Substitutions in a minibinder against a Bacteroidota thioesterase

The target is a thioesterase from Bacteroidota, possibly a single domain of it.

Target sequence: MAGLLPAFPSSFPFTAMIPVRITDVNYGNHVGNDAVLSLLHEARMQFLSHYGFTELNCGGAGLIMRDVVIEFKKEIHYGQSLWIDVVAADLSKVSFDLYYRIRIGDTPTPAVLAKTGMVCFDYTAKKIMAVPEIVKSAFQSHS

Starting binder sequence: GIHYAPYREPSEDGSKFYFVAFRLDENDEIDDYSIQEIDEDTYEELIEGASEEYIKYAKEILSLR

Modelled complex:
Amino acid sequence: MAGLLPAFPSSFPFTAMIPVRITDVNYGNHVGNDAVLSLLHEARMQFLSHYGFTELNCGGAGLIMRDVVIEFKKEIHYGQSLWIDVVAADLSKVSFDLYYRIRIGDTPTPAVLAKTGMVCFDYTAKKIMAVPEIVKSAFQSHS
Amino acid sequence: GIHYAPYREPSEDGSKFYFVAFRLDENDEIDDYSIQEIDEDTYEELIEGASEEYIKYAKEILSLR
């Protein structure tokens, strides 16, 4: 239990299925660190879209990424299909976290665990803003 | 793209807290910026993951006031 993400969620309302592309693989014939960030980004966009949101319009707020923590457990290779589970948690006044679990196929053991801290931002006013109530309601509802 | 950092400015009666957003040009010089005063609770939400490099830019920007 001594990982970088000790309070990792066990229940996920959404899964994105994303194939590993040849452009995701570096010289070591595995998915590199930069590619993982891109895969998380794609999964995040699909997750937001599931709730009718985008990064530029998440219930009326833009989203900026405050931080990212990634725990690598297994190498990912070209030709594999990724099942990326996503859940929103840790809602605060101006922020929330997204948790990601990357599985290789429908296996129980993750290849990657990750968290991105997201902050609500008004791009027109160039100011942080409160997490919109519609967003809180969407992320806190049971599926 | 746009960069940002929270900043705590000491004062006689405690601290003031800011959210500083900015852009850098091709020479890593400040191109544009905005300053938003925020409360302590918001600062505490933002500081844990904040970039020390961007905090230095925020300090520089606040000195331009």

All structures and binding effects described here come from computation, not from measurement.

Mutant 1. I2P/A50M changes two binder loop residues: Ile2 rests on target Phe121, and Ala50 has no lasting contact. The pair seems to enhance predicted affinity and becomes the baseline. Pro2 touches target Ile64, Phe121 and Tyr123, while Met50 finds no partner. Binder Ala21 and Glu45 gain contacts, although Tyr4 loses a hydrogen bond to the target's Met65 backbone. Proline's broader nonpolar packing is the likelier cause, but the substitutions are not tested separately.

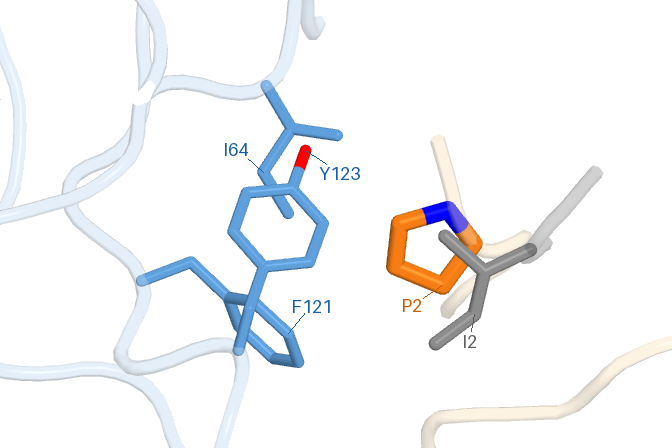
I2P, with the old side chain in gray, the new one in orange, and target Ile64, Phe121 and Tyr123 in blue. These views use one predicted model apiece and draw its polar contacts as dashes; only those that persist from model to model count as bonds in the text.

Mutant 2. L46Q puts an amide in the binder's first helix, where Leu46 lies against target Val94 and Val119. The predicted effect on binding is unfavorable, so leucine stays. The mutant cannot be placed reliably on the target. Glutamine probably suits this patch poorly because valine side chains offer it no hydrogen bonds in exchange for the water it sheds.

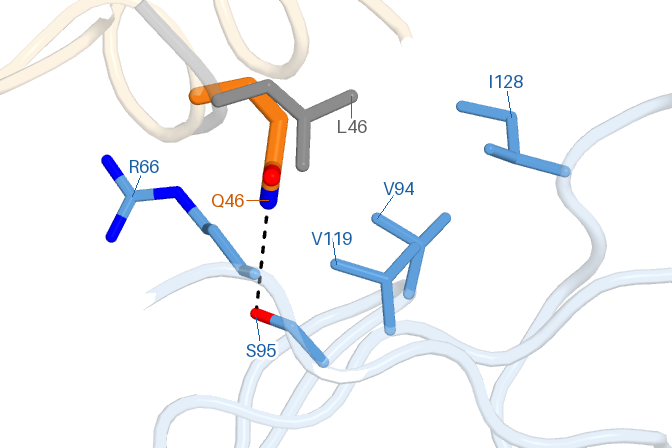
L46Q beside target Arg66, Val94, Ser95, Val119 and Ile128.

Mutant 3. Y4A/S34P alters the binder's first and third strands. Tyr4 contacts target Ile64 and Arg66, while Ser34 touches target Lys126 and hydrogen-bonds to its backbone. Relative to the baseline, the pair weakens the modelled association and is dropped. Its binding geometry is uncertain. Alanine offers less packing surface, and proline removes both a hydroxyl and a backbone hydrogen-bond donor, so either could be responsible.

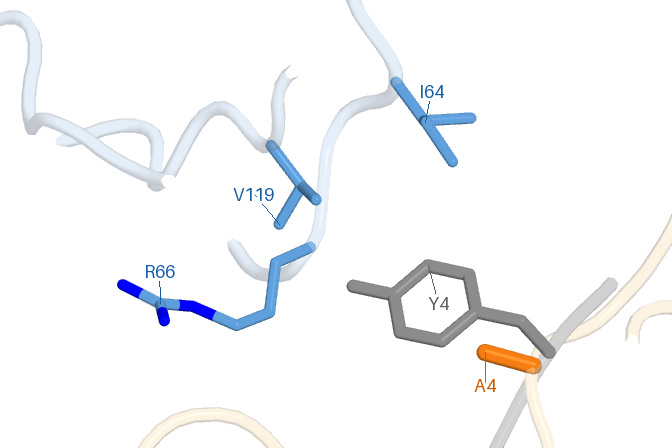
Y4A, with the mutant laid onto the baseline's pose, near target Ile64, Arg66 and Val119.

Mutant 4. E45R reverses a charge in the first helix. Binder Glu45 nestles against target residues 92 to 95, hydrogen-bonding to Ser92, Ser95 and the backbone of Lys93, Val94 and Ser95. Owing to this substitution, the complex is expected to weaken, and the baseline stands. Arg45 keeps a main-chain bond to target Arg66 and touches Ser92, but the rest of the network disappears. Arginine's side chain donates hydrogen bonds, so it presumably cannot replace a carboxylate that accepts them.

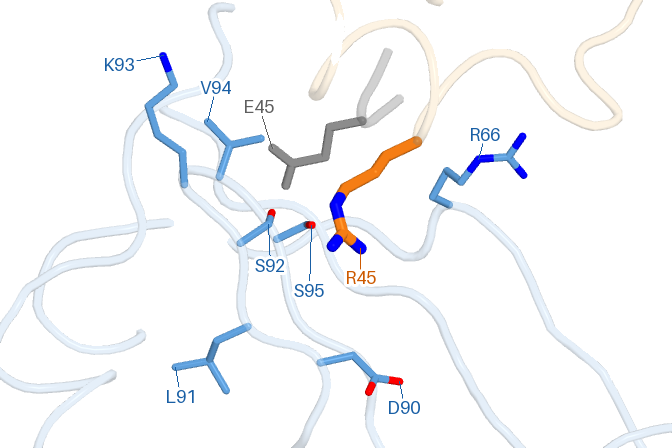
E45R with target Arg66 and the stretch from Asp90 to Ser95.

Mutant 5. P6V/K56E changes residues in the binder's first strand and second helix, neither in steady contact with the target. Of the two, the baseline and this mutant, the better predicted binder is the mutant, which is carried forward. The new residues also lack stable contacts, though binder Leu46 now reaches target Arg66. Valine may make a more regular strand than proline, but the contacts do not clearly explain the gain or assign it to either substitution.

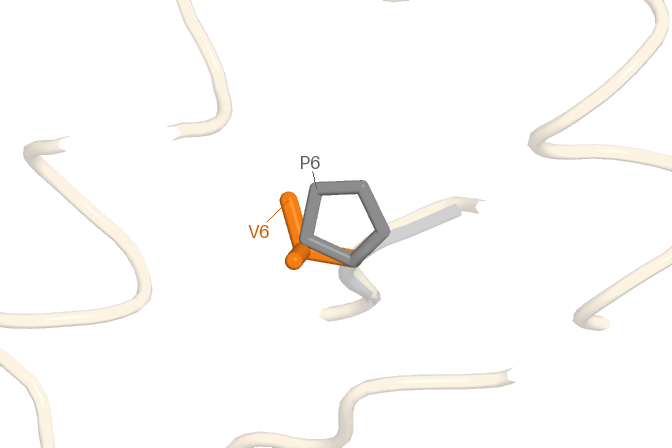
P6V, with no target residue close enough to draw.

Mutant 6. Q36M/E45Q replaces third-strand Gln36, which lies against target Lys127 and bonds to the Ile128 backbone, along with the glutamate that grips target Ser92 to Ser95. The pair seems to diminish computed affinity greatly and is discarded. No dependable bound arrangement emerges. Methionine gives up a polar amide and glutamine gives up a negative charge, so two separate attachment points may suffer at once.

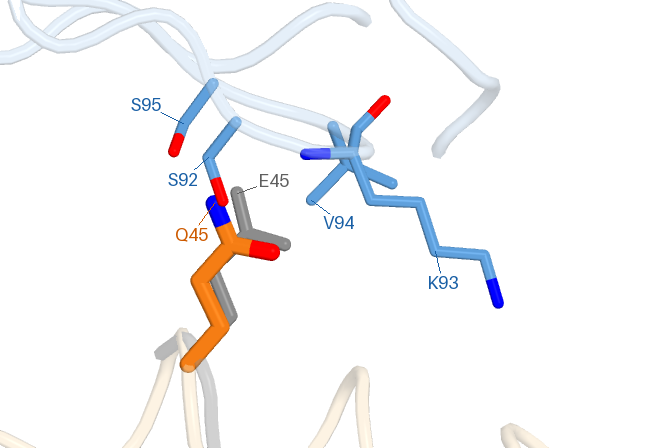
E45Q, with the mutant superimposed on the baseline's pose, beside target Ser92, Lys93, Val94 and Ser95.

Mutant 7. G1M adds a side chain at the binder's amino terminus, where Gly1 only grazes target Ile64 and Tyr123. The computed effect on binding is neutral, and glycine remains. Met1 settles against target Ile64 and Met65, and binder Tyr4 reaches target Val119, but binder Pro2 leaves target Phe121. The gains and the loss may cancel.

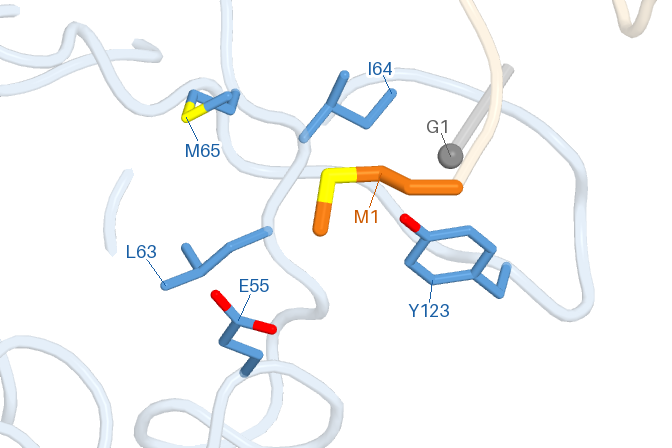
G1M among target Glu55, Leu63, Ile64, Met65 and Tyr123.

Mutant 8. D39H/E48R replaces acidic loop residues on either side of the first helix. Asp39 forms a salt bridge with target Lys93, and the Glu48 backbone bonds to target Arg66. Relative to the baseline, the pair weakens the predicted association and is not kept. His39 loses the bridge, Arg48 sits near the positive target residues Arg66 and Lys115, and binder Glu45 loses its bond to the target's Lys93 backbone. Charge repulsion is a plausible cause, though the lost bonds may contribute.

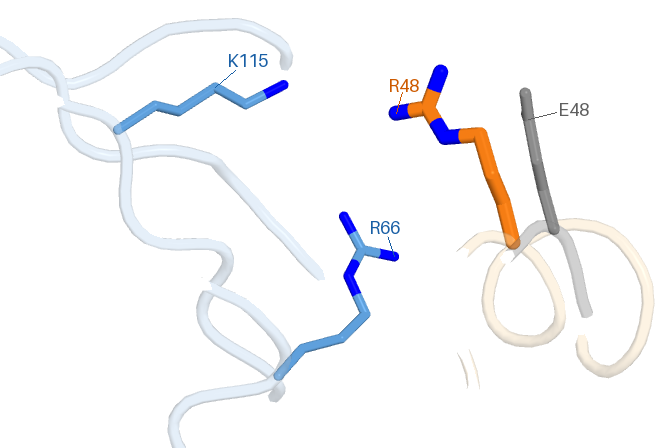
E48R near target Arg66 and Lys115.

Mutant 9. F19I exchanges an aromatic ring for a branched side chain in the second strand, where Phe19 presses against target Phe121 and Ile128. Owing to F19I, the complex is predicted to weaken sharply, so phenylalanine is retained. The mutant's position on the target is unresolved. The flat ring probably fits this hydrophobic surface in a way that isoleucine, shorter and branched near the backbone, cannot.

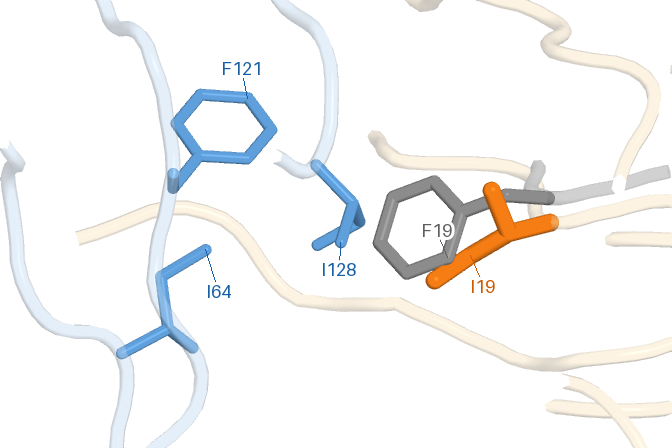
F19I with target Ile64, Phe121 and Ile128.

Mutant 10. F19A/E45F removes that same ring from target Phe121 and Ile128 and replaces the glutamate bonded to target Ser92 to Ser95. Of the two designs, the better modelled binder is the baseline, which stays. Ala19 only brushes target Ile128. Phe45 lies against target Arg66, Ser92 and Ser95, but keeps only its main-chain hydrogen bond to Arg66. Both losses probably matter, although the contacts do not explain why the setback is milder than with F19I alone.

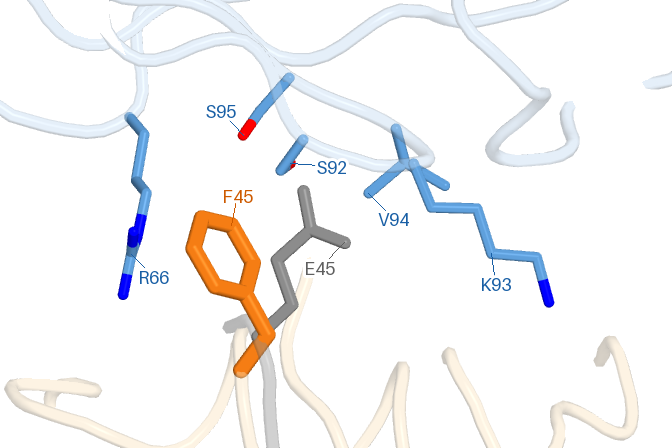
E45F beside target Arg66, Ser92, Lys93, Val94 and Ser95.

Mutant 11. D39E lengthens the acidic loop residue that pairs with target Lys93. It seems to leave predicted affinity intact and is not adopted. Glu39 makes only glancing contact with the lysine. The salt bridge therefore appears to contribute little, at least while a negative charge remains nearby.

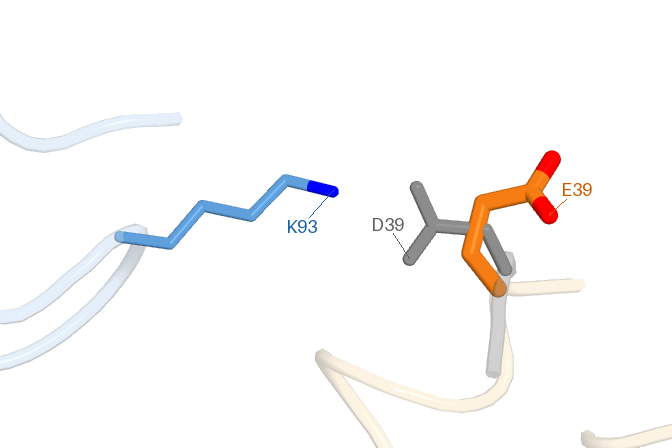
D39E next to target Lys93.

Mutant 12. D32V places a nonpolar residue in the third strand, where Asp32 forms a salt bridge with target Lys126. The predicted effect on binding is favorable, and Val32 joins the baseline. Valine has no persistent target contact, but its neighbor Tyr33 now leans on target Phe121 and Lys126. Binder Tyr4 gains target Val119, while binder Pro2 and Ala21 lose target Phe121. Valine favors strands and may help indirectly, by positioning Tyr33 for packing that outweighs the ion pair.

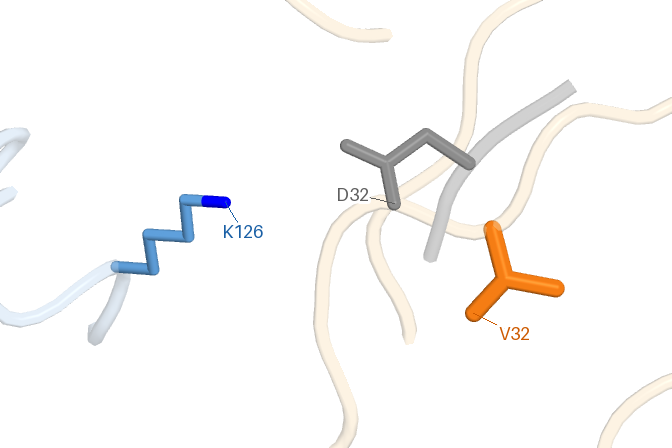
D32V next to target Lys126.

Mutant 13. Y4P replaces the first-strand tyrosine that covers target Ile64, Arg66 and Val119. Relative to the baseline, it strengthens the computed association and is carried forward. Pro4 fits along target Ile64, Met65 and Arg66. Binder Ala21, Tyr33 and Met50 gain contacts with target Phe121, Tyr123 and Arg66, respectively, while binder Ile38 and Thr42 lose theirs with target Ile128 and Val94. The compact ring may let the binder settle differently while still covering the target strand.

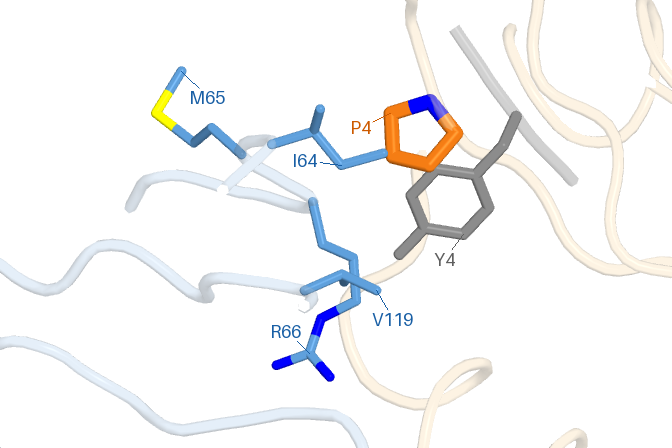
Y4P with target Ile64, Met65, Arg66 and Val119.

Mutant 14. P2S puts a small polar residue in the loop where Pro2 meets target Ile64 and Tyr123. Owing to P2S, the modelled complex weakens, so proline stays. Ser2 scarcely reaches Ile64 and loses Tyr123, and a new contact between binder Ser34 and target Phe121 apparently does not compensate. Proline's nonpolar ring, and perhaps its rigidity, seems to suit this site.

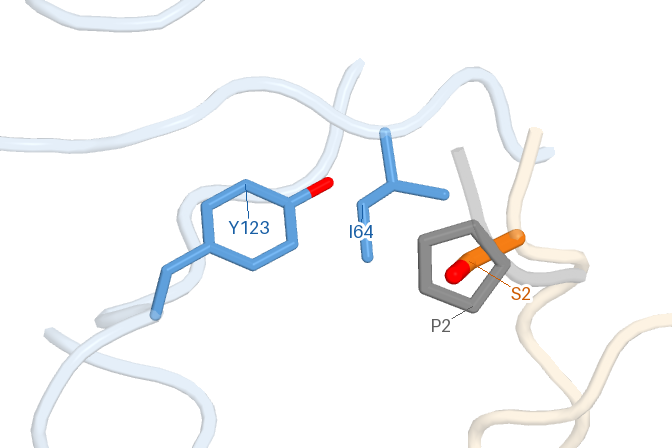
P2S near target Ile64 and Tyr123.

Mutant 15. Y54A trims a second-helix tyrosine that has no regular contact with the target. Between the baseline and this mutant, neither is expected to bind better, and Tyr54 is kept. Ala54 also makes no lasting contact, consistent with a position outside the interface.

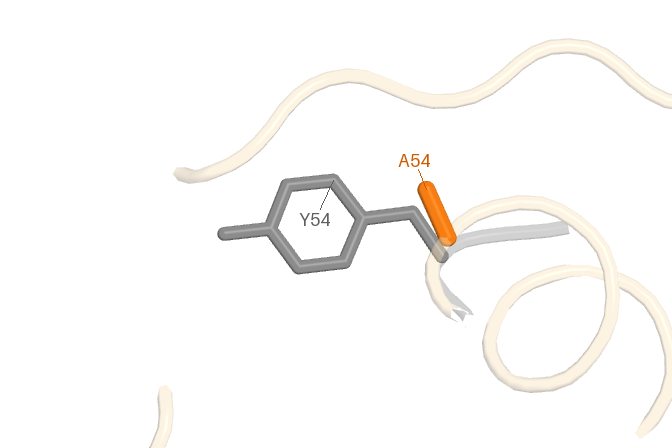
Y54A, with no target residue near enough to show.

Mutant 16. S34T adds a methyl group to the third-strand serine that touches target Lys126 and bonds to its backbone. Computed affinity seems unchanged, so serine remains. Thr34 preserves both interactions and reaches target Phe121, which binder Ala21 no longer touches. The shared hydroxyl probably explains why either residue serves.

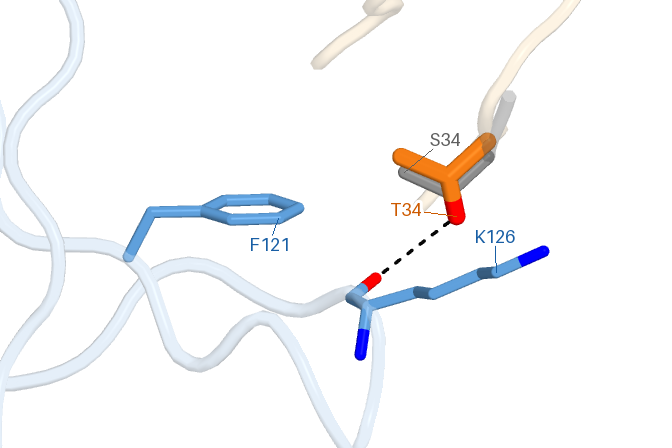
S34T beside target Phe121 and Lys126.

Mutant 17. Y33M/Q36V changes two third-strand residues. Tyr33 contacts target Phe121, Tyr123 and Lys126, and Gln36 touches target Lys127 and bonds to the Ile128 backbone. The predicted effect on binding is neutral, and the baseline stands. Met33 retains only target Tyr123 and Val36 only target Lys127, while binder Ser34 shifts its packing from target Lys126 to Phe121. The contacts do not explain this tolerance, though valine's preference for strands may offset the losses.

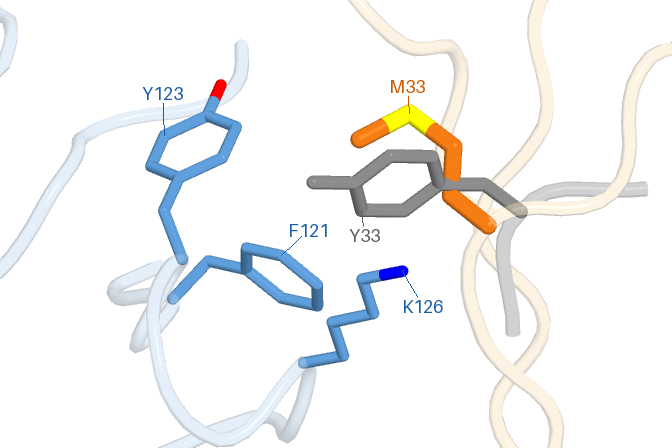
Y33M with target Phe121, Tyr123 and Lys126.

The best design overall is mutant 13, which carries I2P/Y4P/P6V/D32V/A50M/K56E. It is predicted to bind far better than the starting design, and its interface is modelled with confidence.

Final binder sequence: GPHPAVYREPSEDGSKFYFVAFRLDENDEIDVYSIQEIDEDTYEELIEGMSEEYIEYAKEILSLR

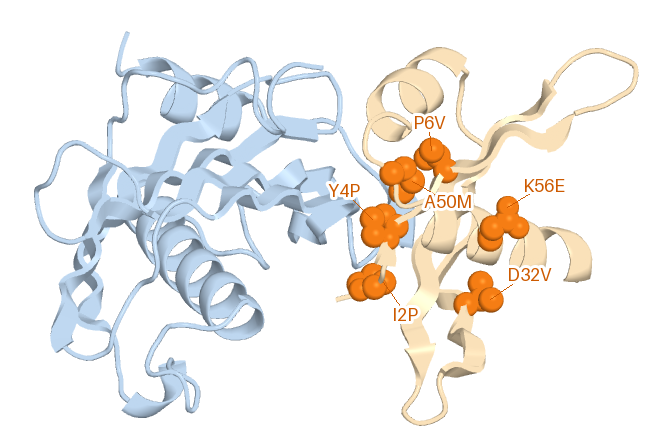
The whole final complex, with the target in pale blue, the binder in pale orange, and side chains that differ from the start as orange spheres.

The predictions favor a binder that covers the target's nonpolar strand surface and hydrogen-bonds to the adjoining loop. On the binder, that means an aromatic Phe19 against target Phe121 and Ile128, an aliphatic Leu46 against target Val94 and Val119, and a Glu45 carboxylate at target Ser92 to Ser95. Compact prolines at binder positions 2 and 4 suit the area around target Ile64. In the binder's third strand, valine is preferred to aspartate at 32, either serine or threonine serves at 34, and positions 33 and 36 accept methionine and valine together. Binder Val6, Met50 and Glu56 arrive in favorable pairs, so their individual worth is unknown.

The predictions disfavor removing the ring at binder position 19, introducing polar side chains at 2 or 46, and replacing the acid at 45. Proline at 34, alanine at 4, histidine at 39 and arginine at 48 also deserve caution, although each is seen only in a double mutant. Salt bridges to target Lys93 and Lys126 appear less important than well-fitted hydrophobic packing and the hydrogen bonds of binder Glu45.